User: The target is an HSF-type DNA-binding domain-containing protein from Brassicaceae.

Target sequence: MLQFNSDLYGVLEDPSLESIISWSKSNKSFVIWDPKELIDRGILAQYCYQDLPMLFRFLRLHGFTKVKGSRHLEFGHKKYFARGHPELMEKLQLEVAEKIKKKA

Starting nanobody, numbered sequentially along the chain: QVQLVESGGGLVQAGDSLRLSCAASGLLSSFNSVGWFRQAPGREREFVASINVSSGKTYGTDSVKGRFAISRDNAKNTMYLQMNSLKPEDTAVYYCAAKRLDLLGNTTPYWGQGTQVTVSS

Folding the sequences together gives this model.
């Protein structure tokens, strides 16, 4: 099983995609620079996230929020998503599982 | 339990065409995405092309754009990769893939065993 947050992290670590999607300067958020190209090149389609509304729904489900005050399309996670810290993804997955439990 | 079986690989010369087929034991229409990946020796498996099952929209990596075309035949439950103007750089094992997306956005991939494509200059 490929995890949503692991796939996102892998995309952000690909330097060939920096003009389309990349880590922000804070290293705790990421920016979608070219949403059209992100979709059209099939960058996300290889992970089944084939349009932006679907991507945004999964970002929100996983606790990502749009960065307040940013003039860019920028998303962060307040606890468990940072460049150089891929080990945080396990904690993020546990948080999502617990969120789903509460709704049940 | 989906089995995917690729066929149509072989040894060809640069500029030739090949058509890969992928037969599936379960309905390809039950997946969110179906497609092709490839892996050359000493390199990571890379995305080649895919079909979004619900929309029918196709995607392809830049290095094959305009040369490779992905399609599927629902009646035969088969997916195809038409590869034209083949280059030595296209030499790889080609894998058929089907992927199912869950409600959390996690992906379960199903892989075929692969078919070798070798392009000589």
């Amino acid at each position: 099983m490929l995890q949503f947050n692991s796939d996102l992290y892998g995309v952000l670590e690909d330097p060939s995609l920096e003009s389309i999607i990349s880590w922000s300067k804070s290293n705790k958020s990421f920016v979608i620079w070219d949403p059209k190209e992100l979709i059209d090149r099939g960058i996300l389609a290889q992970y089944c996230y084939q349009d932006l509304p679907m991507l945004f729904r999964f970002l929100r489900l996983h606790g990502f929020t749009k960065v307040k005050g940013s003039r860019h399309l920028e998303f962060g996670h307040k606890k468990y998503f940072a460049r150089g810290h891929p080990e945080l993804m396990e904690k993020l997955q546990l948080e999502v599982a617990e969120k789903i439990k509460k709704k049940a | 339990q989906v089995q995917l079986v690729e066929s149509g690989g072989g040894l060809v010369q640069a500029g030739d065409s090949l058509r890969l087929s992928c037969a599936a034991s379960g309905l390809l229409s039950s997946f969110n995405s179906v497609g092709w990946f490839r892996q050359a020796p000493g390199r990571e498996r890379e995305f080649v092309a895919s079909i979004n099952v619900s929309s029918g929209k196709t995607y392809g990596t830049d290095s094959v754009k305009g040369r490779f075309a992905i399609s599927r035949d629902n009646a035969k439950n088969t997916m195809y990769l038409q590869m034209n103007s083949l280059k030595p750089e296209d030499t790889a094992v080609y894998y058929c893939a089907a992927k199912r997306l869950d409600l959390l956005g996690n992906t379960t991939p199903y892989w075929g065993q692969g078919t070798q494509v070798t392009v000589s200059s």

Expert: All structures and outcomes here are computed predictions, with no experiment to confirm them.

User: The binder's N52, in CDR2, rests against target Q50. With N52F, is the binder predicted to hold on more firmly?

Expert: Yes, more firmly. F52 keeps Q50 and also covers target A45, C48 and Y49, while binder K65 gains a hydrogen bond to the backbone of target D40. The broad nonpolar ring probably fills a surface that asparagine leaves uncovered. This variant becomes the baseline.

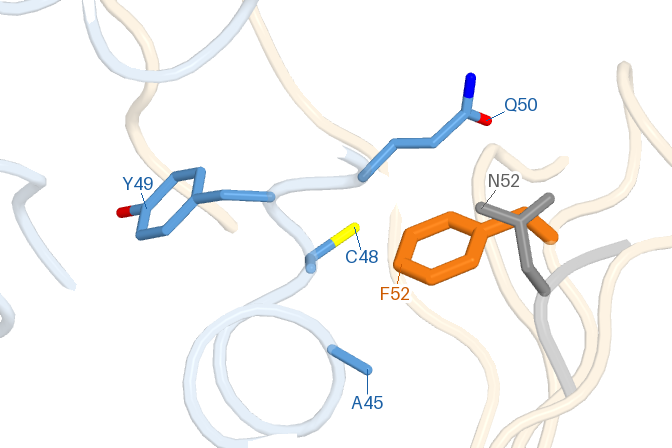
N52F beside target A45, C48, Y49 and Q50, with the old side chain gray, the new one orange and the target's residues blue. Here and below, any dashes link polar atoms that lie close in one sampled model; the discussion ignores those that don't recur across predictions.

User: In CDR3, P109 lies against target L2. Briefly: P109Y and predicted binding?

Expert: Impairs it greatly, and the model cannot place the binder with confidence. Tyrosine may not fit among its present neighbors, but that is a guess. The baseline stays.

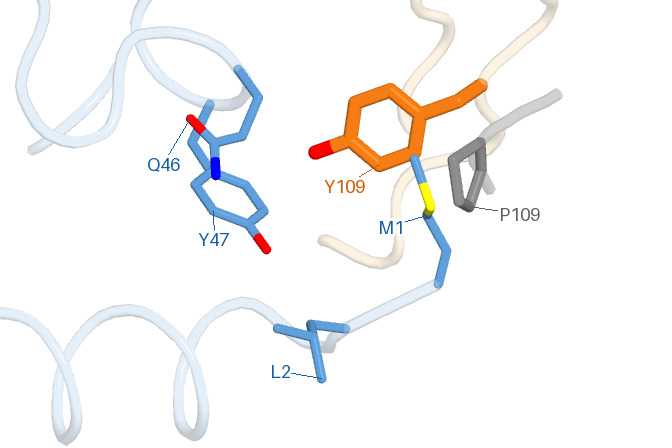
P109Y with target M1, L2, Q46 and Y47.

User: Binder N106 touches target M1 and Q3 and hydrogen-bonds to the backbone of F4. Suppose N106Y were present. Would the predicted binding be poorer?

Expert: Yes, much poorer. Y106 contacts target L2, F4 and H62, hydrogen-bonding to H62, and binder T107 bonds to Q3. However, the bond to F4 disappears, as do both T107's backbone pairing with L2 and P109's contact there. The ring seems to unseat CDR3 from the target's N-terminus.

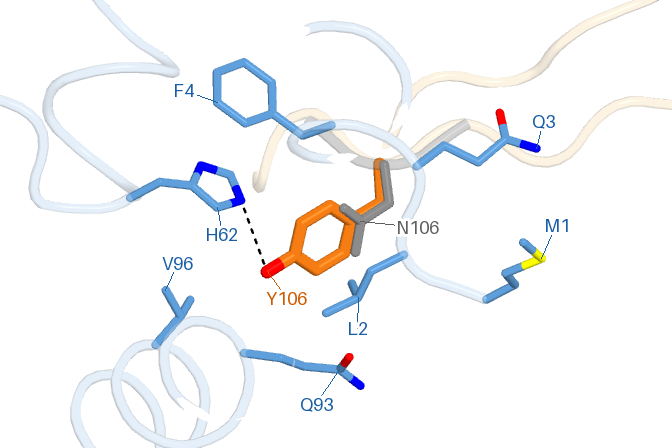
N106Y with target L2, Q3, F4 and H62.

User: Binder Y59 sits on target G42 and A45, and L103 grazes target F58 and L61. Predicted gain, loss or no change from Y59H/L103I?

Expert: Essentially no change. H59 keeps A45 and trades G42 for I39, while I103 remains at the margin. Similar side chains seem to do similar jobs here. Neither mutation is carried forward.

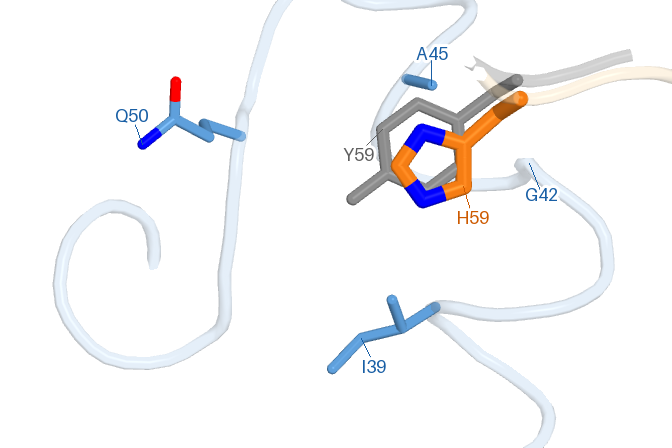
Y59H with target I39, G42, A45 and Q50.

User: The backbone of binder G105 hydrogen-bonds to target Y49. Does G105S strengthen predicted binding?

Expert: No, it gets far weaker, and no reliable complex emerges. Even serine may be too large here, or the loop may need a backbone shape that only glycine adopts easily.

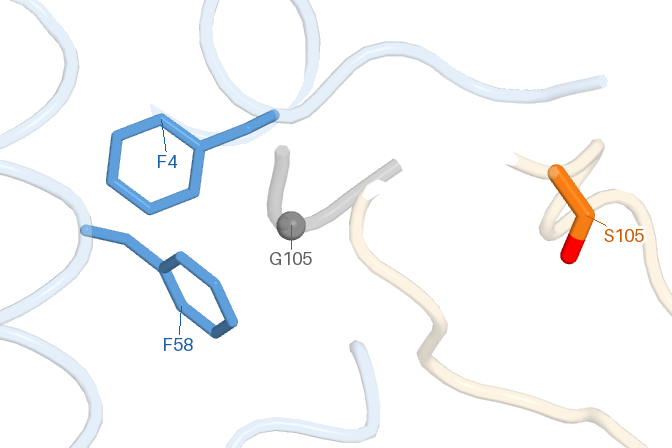
G105S laid onto the earlier design's pose, with target F4 and F58.

User: Binder K99 bonds to the backbone of target Q46 and touches C48, while N106 holds the target's N-terminus. With K99Q/N106W, would the modelled grip be firmer?

Expert: No, far looser, with no trustworthy placement. A bulky ring at 106 is suspect after N106Y, but K99Q could also contribute.

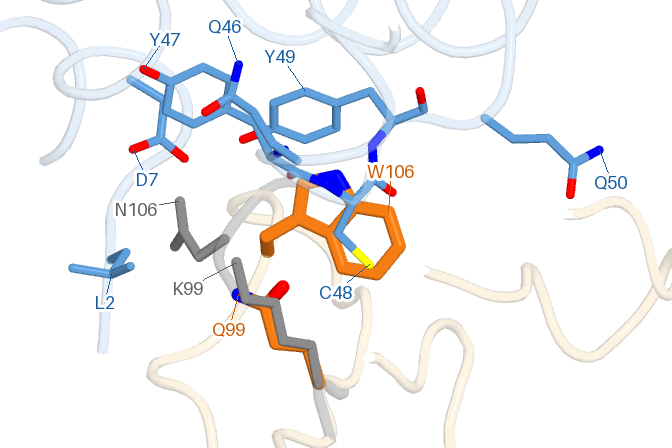
K99Q/N106W laid onto the earlier design's pose, with target L2, D7, Q46 and C48.

User: Binder S50 only brushes target A45. T107 pairs its backbone with target L2 and touches C48. Briefly: S50Y/T107I and predicted binding?

Expert: Impairs it severely, leaving the binder's position uncertain. Both mutations add bulk and remove a small polar side chain, so either might crowd the interface.

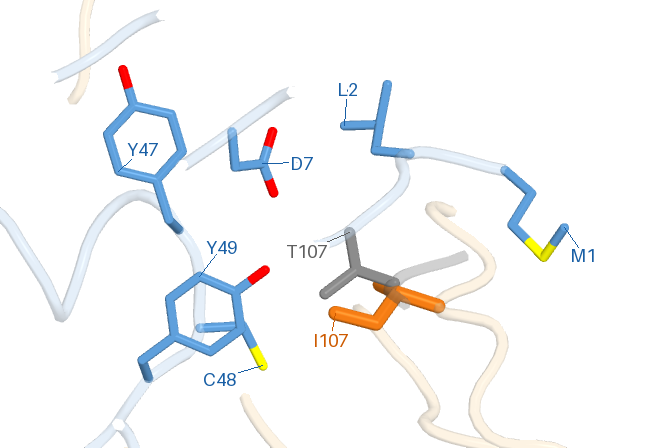
T107I laid onto the earlier design's pose, with target L2, Y47, C48 and Y49.

User: Suppose S50K/G105H replaced the serine near target A45 and the glycine bonded to target Y49. Would the binder be predicted to do worse?

Expert: Yes, far worse, and the model settles on no convincing arrangement. This fits a need for glycine at 105, although the effect of S50K cannot be separated out.

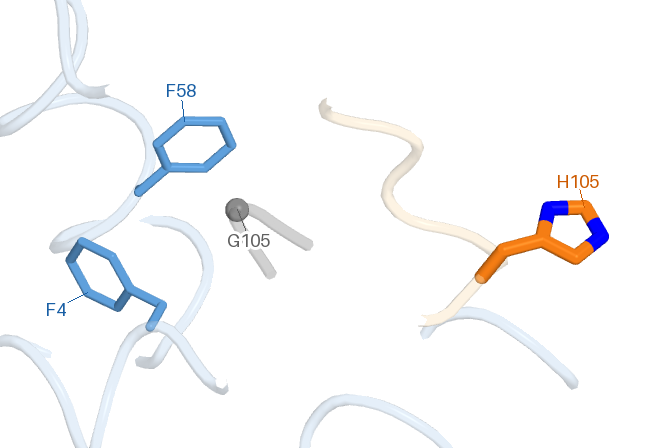
G105H laid onto the earlier design's pose, with target F4 and F58.

User: Binder L104 nestles against target A97 and I100, and its backbone bonds to H62. Predicted gain, loss or no change from L104Y?

Expert: Loss. Y104 keeps the H62 bond and I100, swapping A97 for L61, and binder S54 gains a bond to target Q50. But CDR3 loses contacts with target M1 and L2, including T107's backbone pairing. The rigid ring may shift the loop.

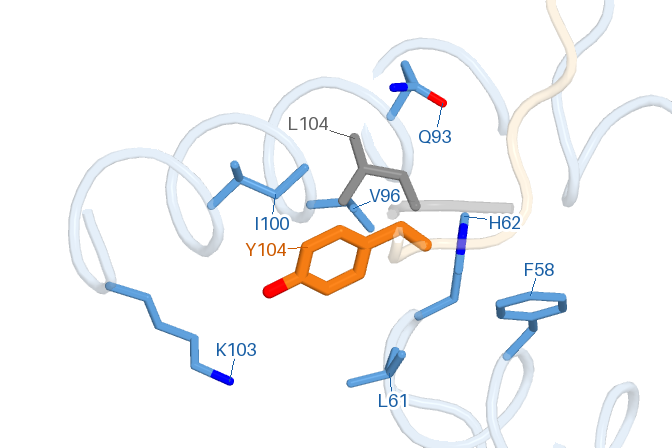
L104Y with target L61, H62 and I100.

User: Binder F52 spans target A45, C48, Y49 and Q50. Does F52H strengthen predicted binding?

Expert: No, it gets weaker. H52 reaches only Q50. A ring alone is evidently not enough, and histidine is probably too small and polar to cover the patch.

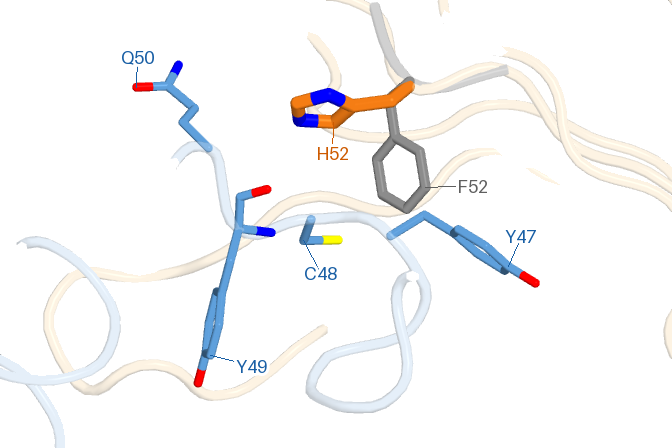
F52H with target C48, Y49 and Q50, the old binder laid onto the new pose.

User: Binder S54 just reaches target Q50, and T107 contacts target L2 and C48. With S54N/T107A, would the binder be expected to hold on more firmly?

Expert: No, less firmly. N54 has no consistent contact, and A107 bonds through its backbone to target Q3 instead of L2. Binder N106 loses target M1, though S55 gains a bond to Q50 and L101 touches C48. The altered hold on the N-terminus may matter, but neither mutation is tested alone.

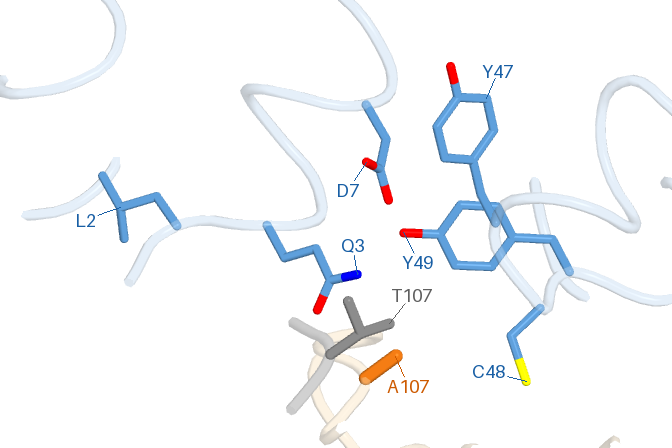
T107A with target L2, Q3 and C48.

User: In CDR1, N32 lightly touches target C48. Briefly: N32F and predicted binding?

Expert: Impairs it sharply, with no dependable docking. Such a faint contact does not explain so large an effect. Asparagine might help support the binder's own loops.

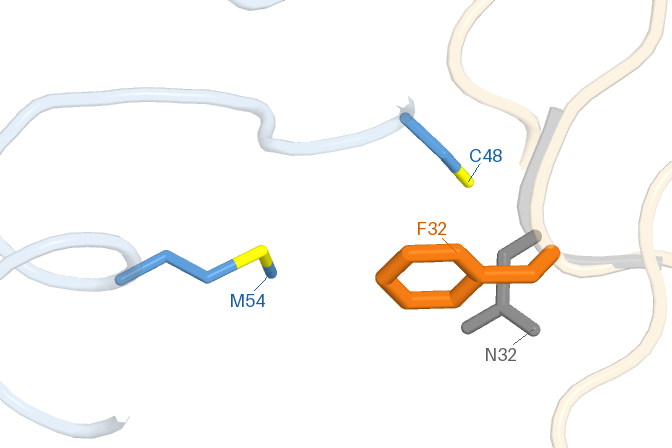
N32F laid onto the earlier design's pose, with target C48 and M54.

User: Suppose N32G/L104G removed the side chains near target C48 and against target A97 and I100. Would predicted binding be poorer?

Expert: Yes, far poorer, and the complex is no longer confidently modelled. Two glycines remove packing and probably loosen the loops, but their shares of the loss are unknown.

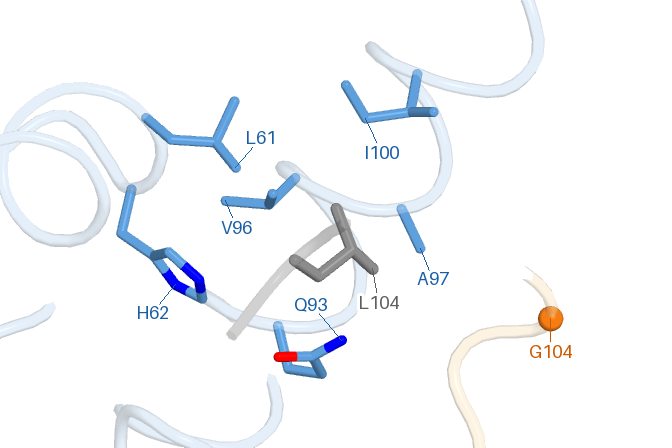
L104G laid onto the earlier design's pose, with target H62, A97 and I100.

User: Binder F52 covers the patch around target C48, and K99 touches C48 while bonding to target Q46. Predicted gain, loss or no change from F52D/K99M?

Expert: A large loss, with no credible binding position. A short, charged aspartate seems ill suited to the surface phenylalanine covers. This says little about K99M by itself.

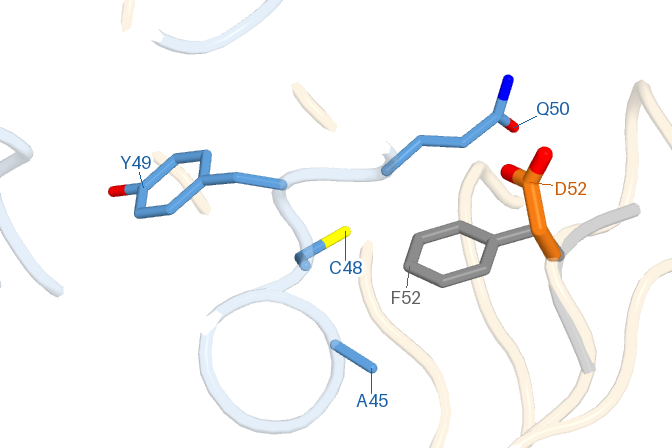
F52D laid onto the earlier design's pose, with target A45, C48, Y49 and Q50.

User: Back to binder L104, beside target H62, A97 and I100. Does L104M strengthen predicted binding?

Expert: No, it stays roughly where it was. M104 keeps those contacts and adds target Q93 and V96, and binder S55 bonds to Q50. A flexible nonpolar chain apparently fits more easily than tyrosine, but extra contacts bring no clear benefit. The baseline still carries only N52F.

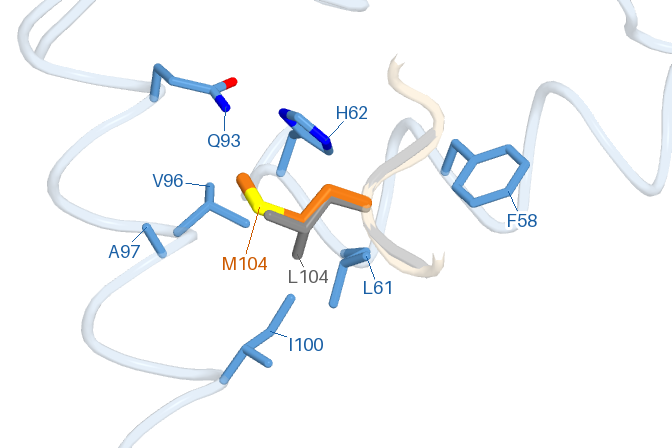
L104M with target H62, Q93, V96, A97 and I100.

User: Binder S55 skims target Q50, and L103 skims target F58 and L61. With S55D/L103E, would the predicted hold be firmer?

Expert: Yes, firmer. D55 and its neighbor S54 both hydrogen-bond to Q50, while E103 stays peripheral. Binder N32 settles onto target C48 as K99 leaves it, and binder F47 gains target G42. Aspartate is a good acceptor for glutamine's amide, and glutamate may suit an exposed position, but the credit cannot be divided. Both join the baseline.

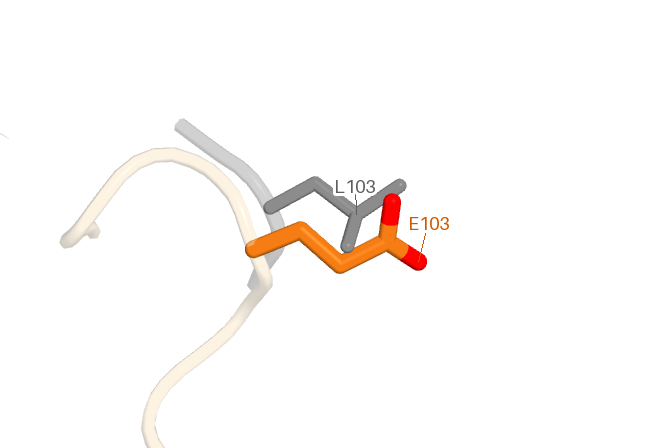
L103E, with no target residue close enough to be drawn.

User: In this baseline, binder K99 bonds to the backbone of target Q46, and P109 has no lasting contact. Briefly: K99M/P109Y and predicted binding?

Expert: Improves it. M99 lies against target C48, and Y109 takes over the bond to Q46. Binder F47 gains target A45, and T107 gains target Y47. P109Y does badly earlier, so perhaps replacing lysine frees the backbone site for tyrosine. The baseline has also changed since then, so that link is uncertain. Both mutations are kept.

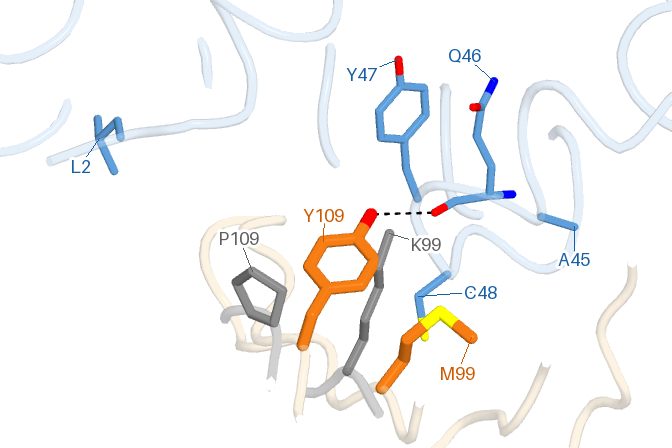
K99M/P109Y with target Q46, Y47 and C48.

User: Binder F52 still spans target A45, C48, Y49 and Q50. Suppose F52L were present. Would predicted binding be poorer?

Expert: Yes, much poorer. L52 retains only Q50. Binder F47 loses target G42 and A45, and D55 loses its bond to Q50, although Y59 picks up G42. Being nonpolar seems insufficient without phenylalanine's broad, flat shape.

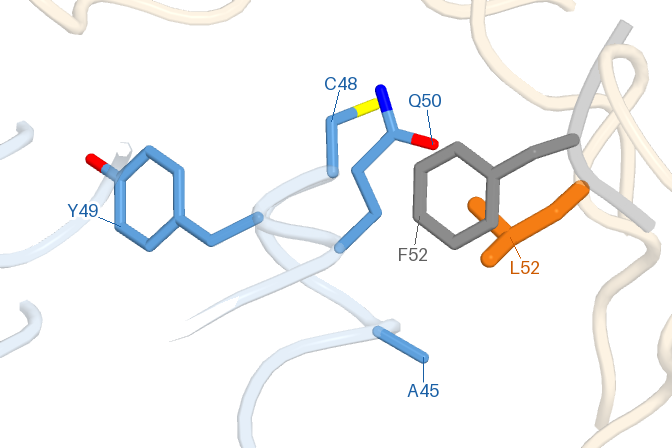
F52L with target A45, C48, Y49 and Q50.

User: With F52 on that same patch and binder E103 at the fringe of target F58 and L61, is F52N/E103D a predicted gain, loss or no change?

Expert: A large loss. N52 touches and hydrogen-bonds to target Q50 alone, and binder S54 and D55 lose their bonds to it. D103 stays marginal. The other results at 52 point to the missing ring, though E103D is not isolated.

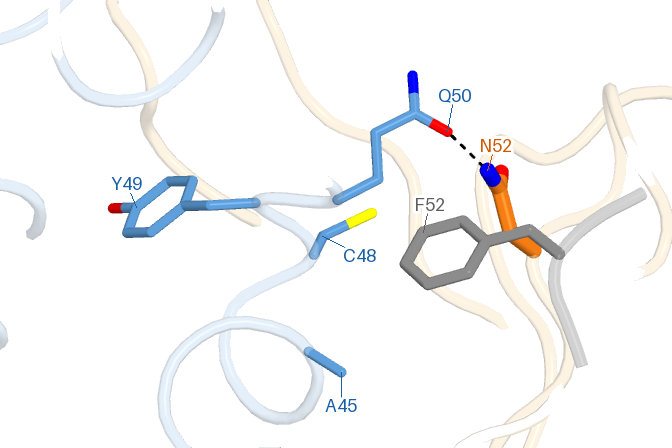
F52N with target A45, C48, Y49 and Q50.

User: Which design is best overall?

Expert: The one carrying N52F/S55D/K99M/L103E/P109Y. It is predicted to bind far better than the starting nanobody, with a confidently modelled interface.

Its sequence is: QVQLVESGGGLVQAGDSLRLSCAASGLLSSFNSVGWFRQAPGREREFVASIFVSDGKTYGTDSVKGRFAISRDNAKNTMYLQMNSLKPEDTAVYYCAAMRLDELGNTTYYWGQGTQVTVSS

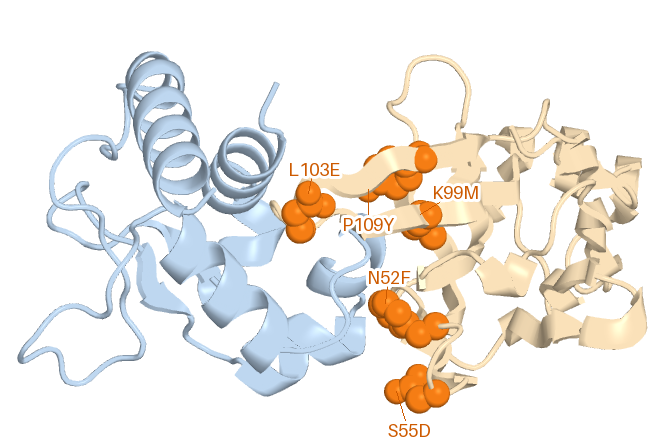
The whole final complex, with the target pale blue, the binder pale orange and the side chains that differ from the start as orange spheres.

User: What does this target want from a binder?

Expert: The predictions favor covering the target's A45 to Q50 stretch. Binder position 52 needs a broad nonpolar ring, with phenylalanine beating histidine, leucine and asparagine. Nearby, small polar S54 and D55 bond to target Q50, while M99 on C48 and Y109 bonded to Q46 are supported only as a pair. Binder F47 and Y59 add aromatic packing around target A45, D62 forms a salt bridge with R41, and K65 bonds to D40.

In CDR3, the predictions favor leucine or methionine at 104 against target I100, glycine at 105 bonded to target Y49, and compact polar residues at 106 and 107, bonded to the backbones of target Q3, F4 and Y47. Binder L101 supplies nonpolar packing against target C48, Y49, M54 and F58.

They argue against replacing binder F52 or G105, against aromatic bulk at 32, 104 or 106, and, tentatively, against larger residues at 50 or Y109 alongside K99.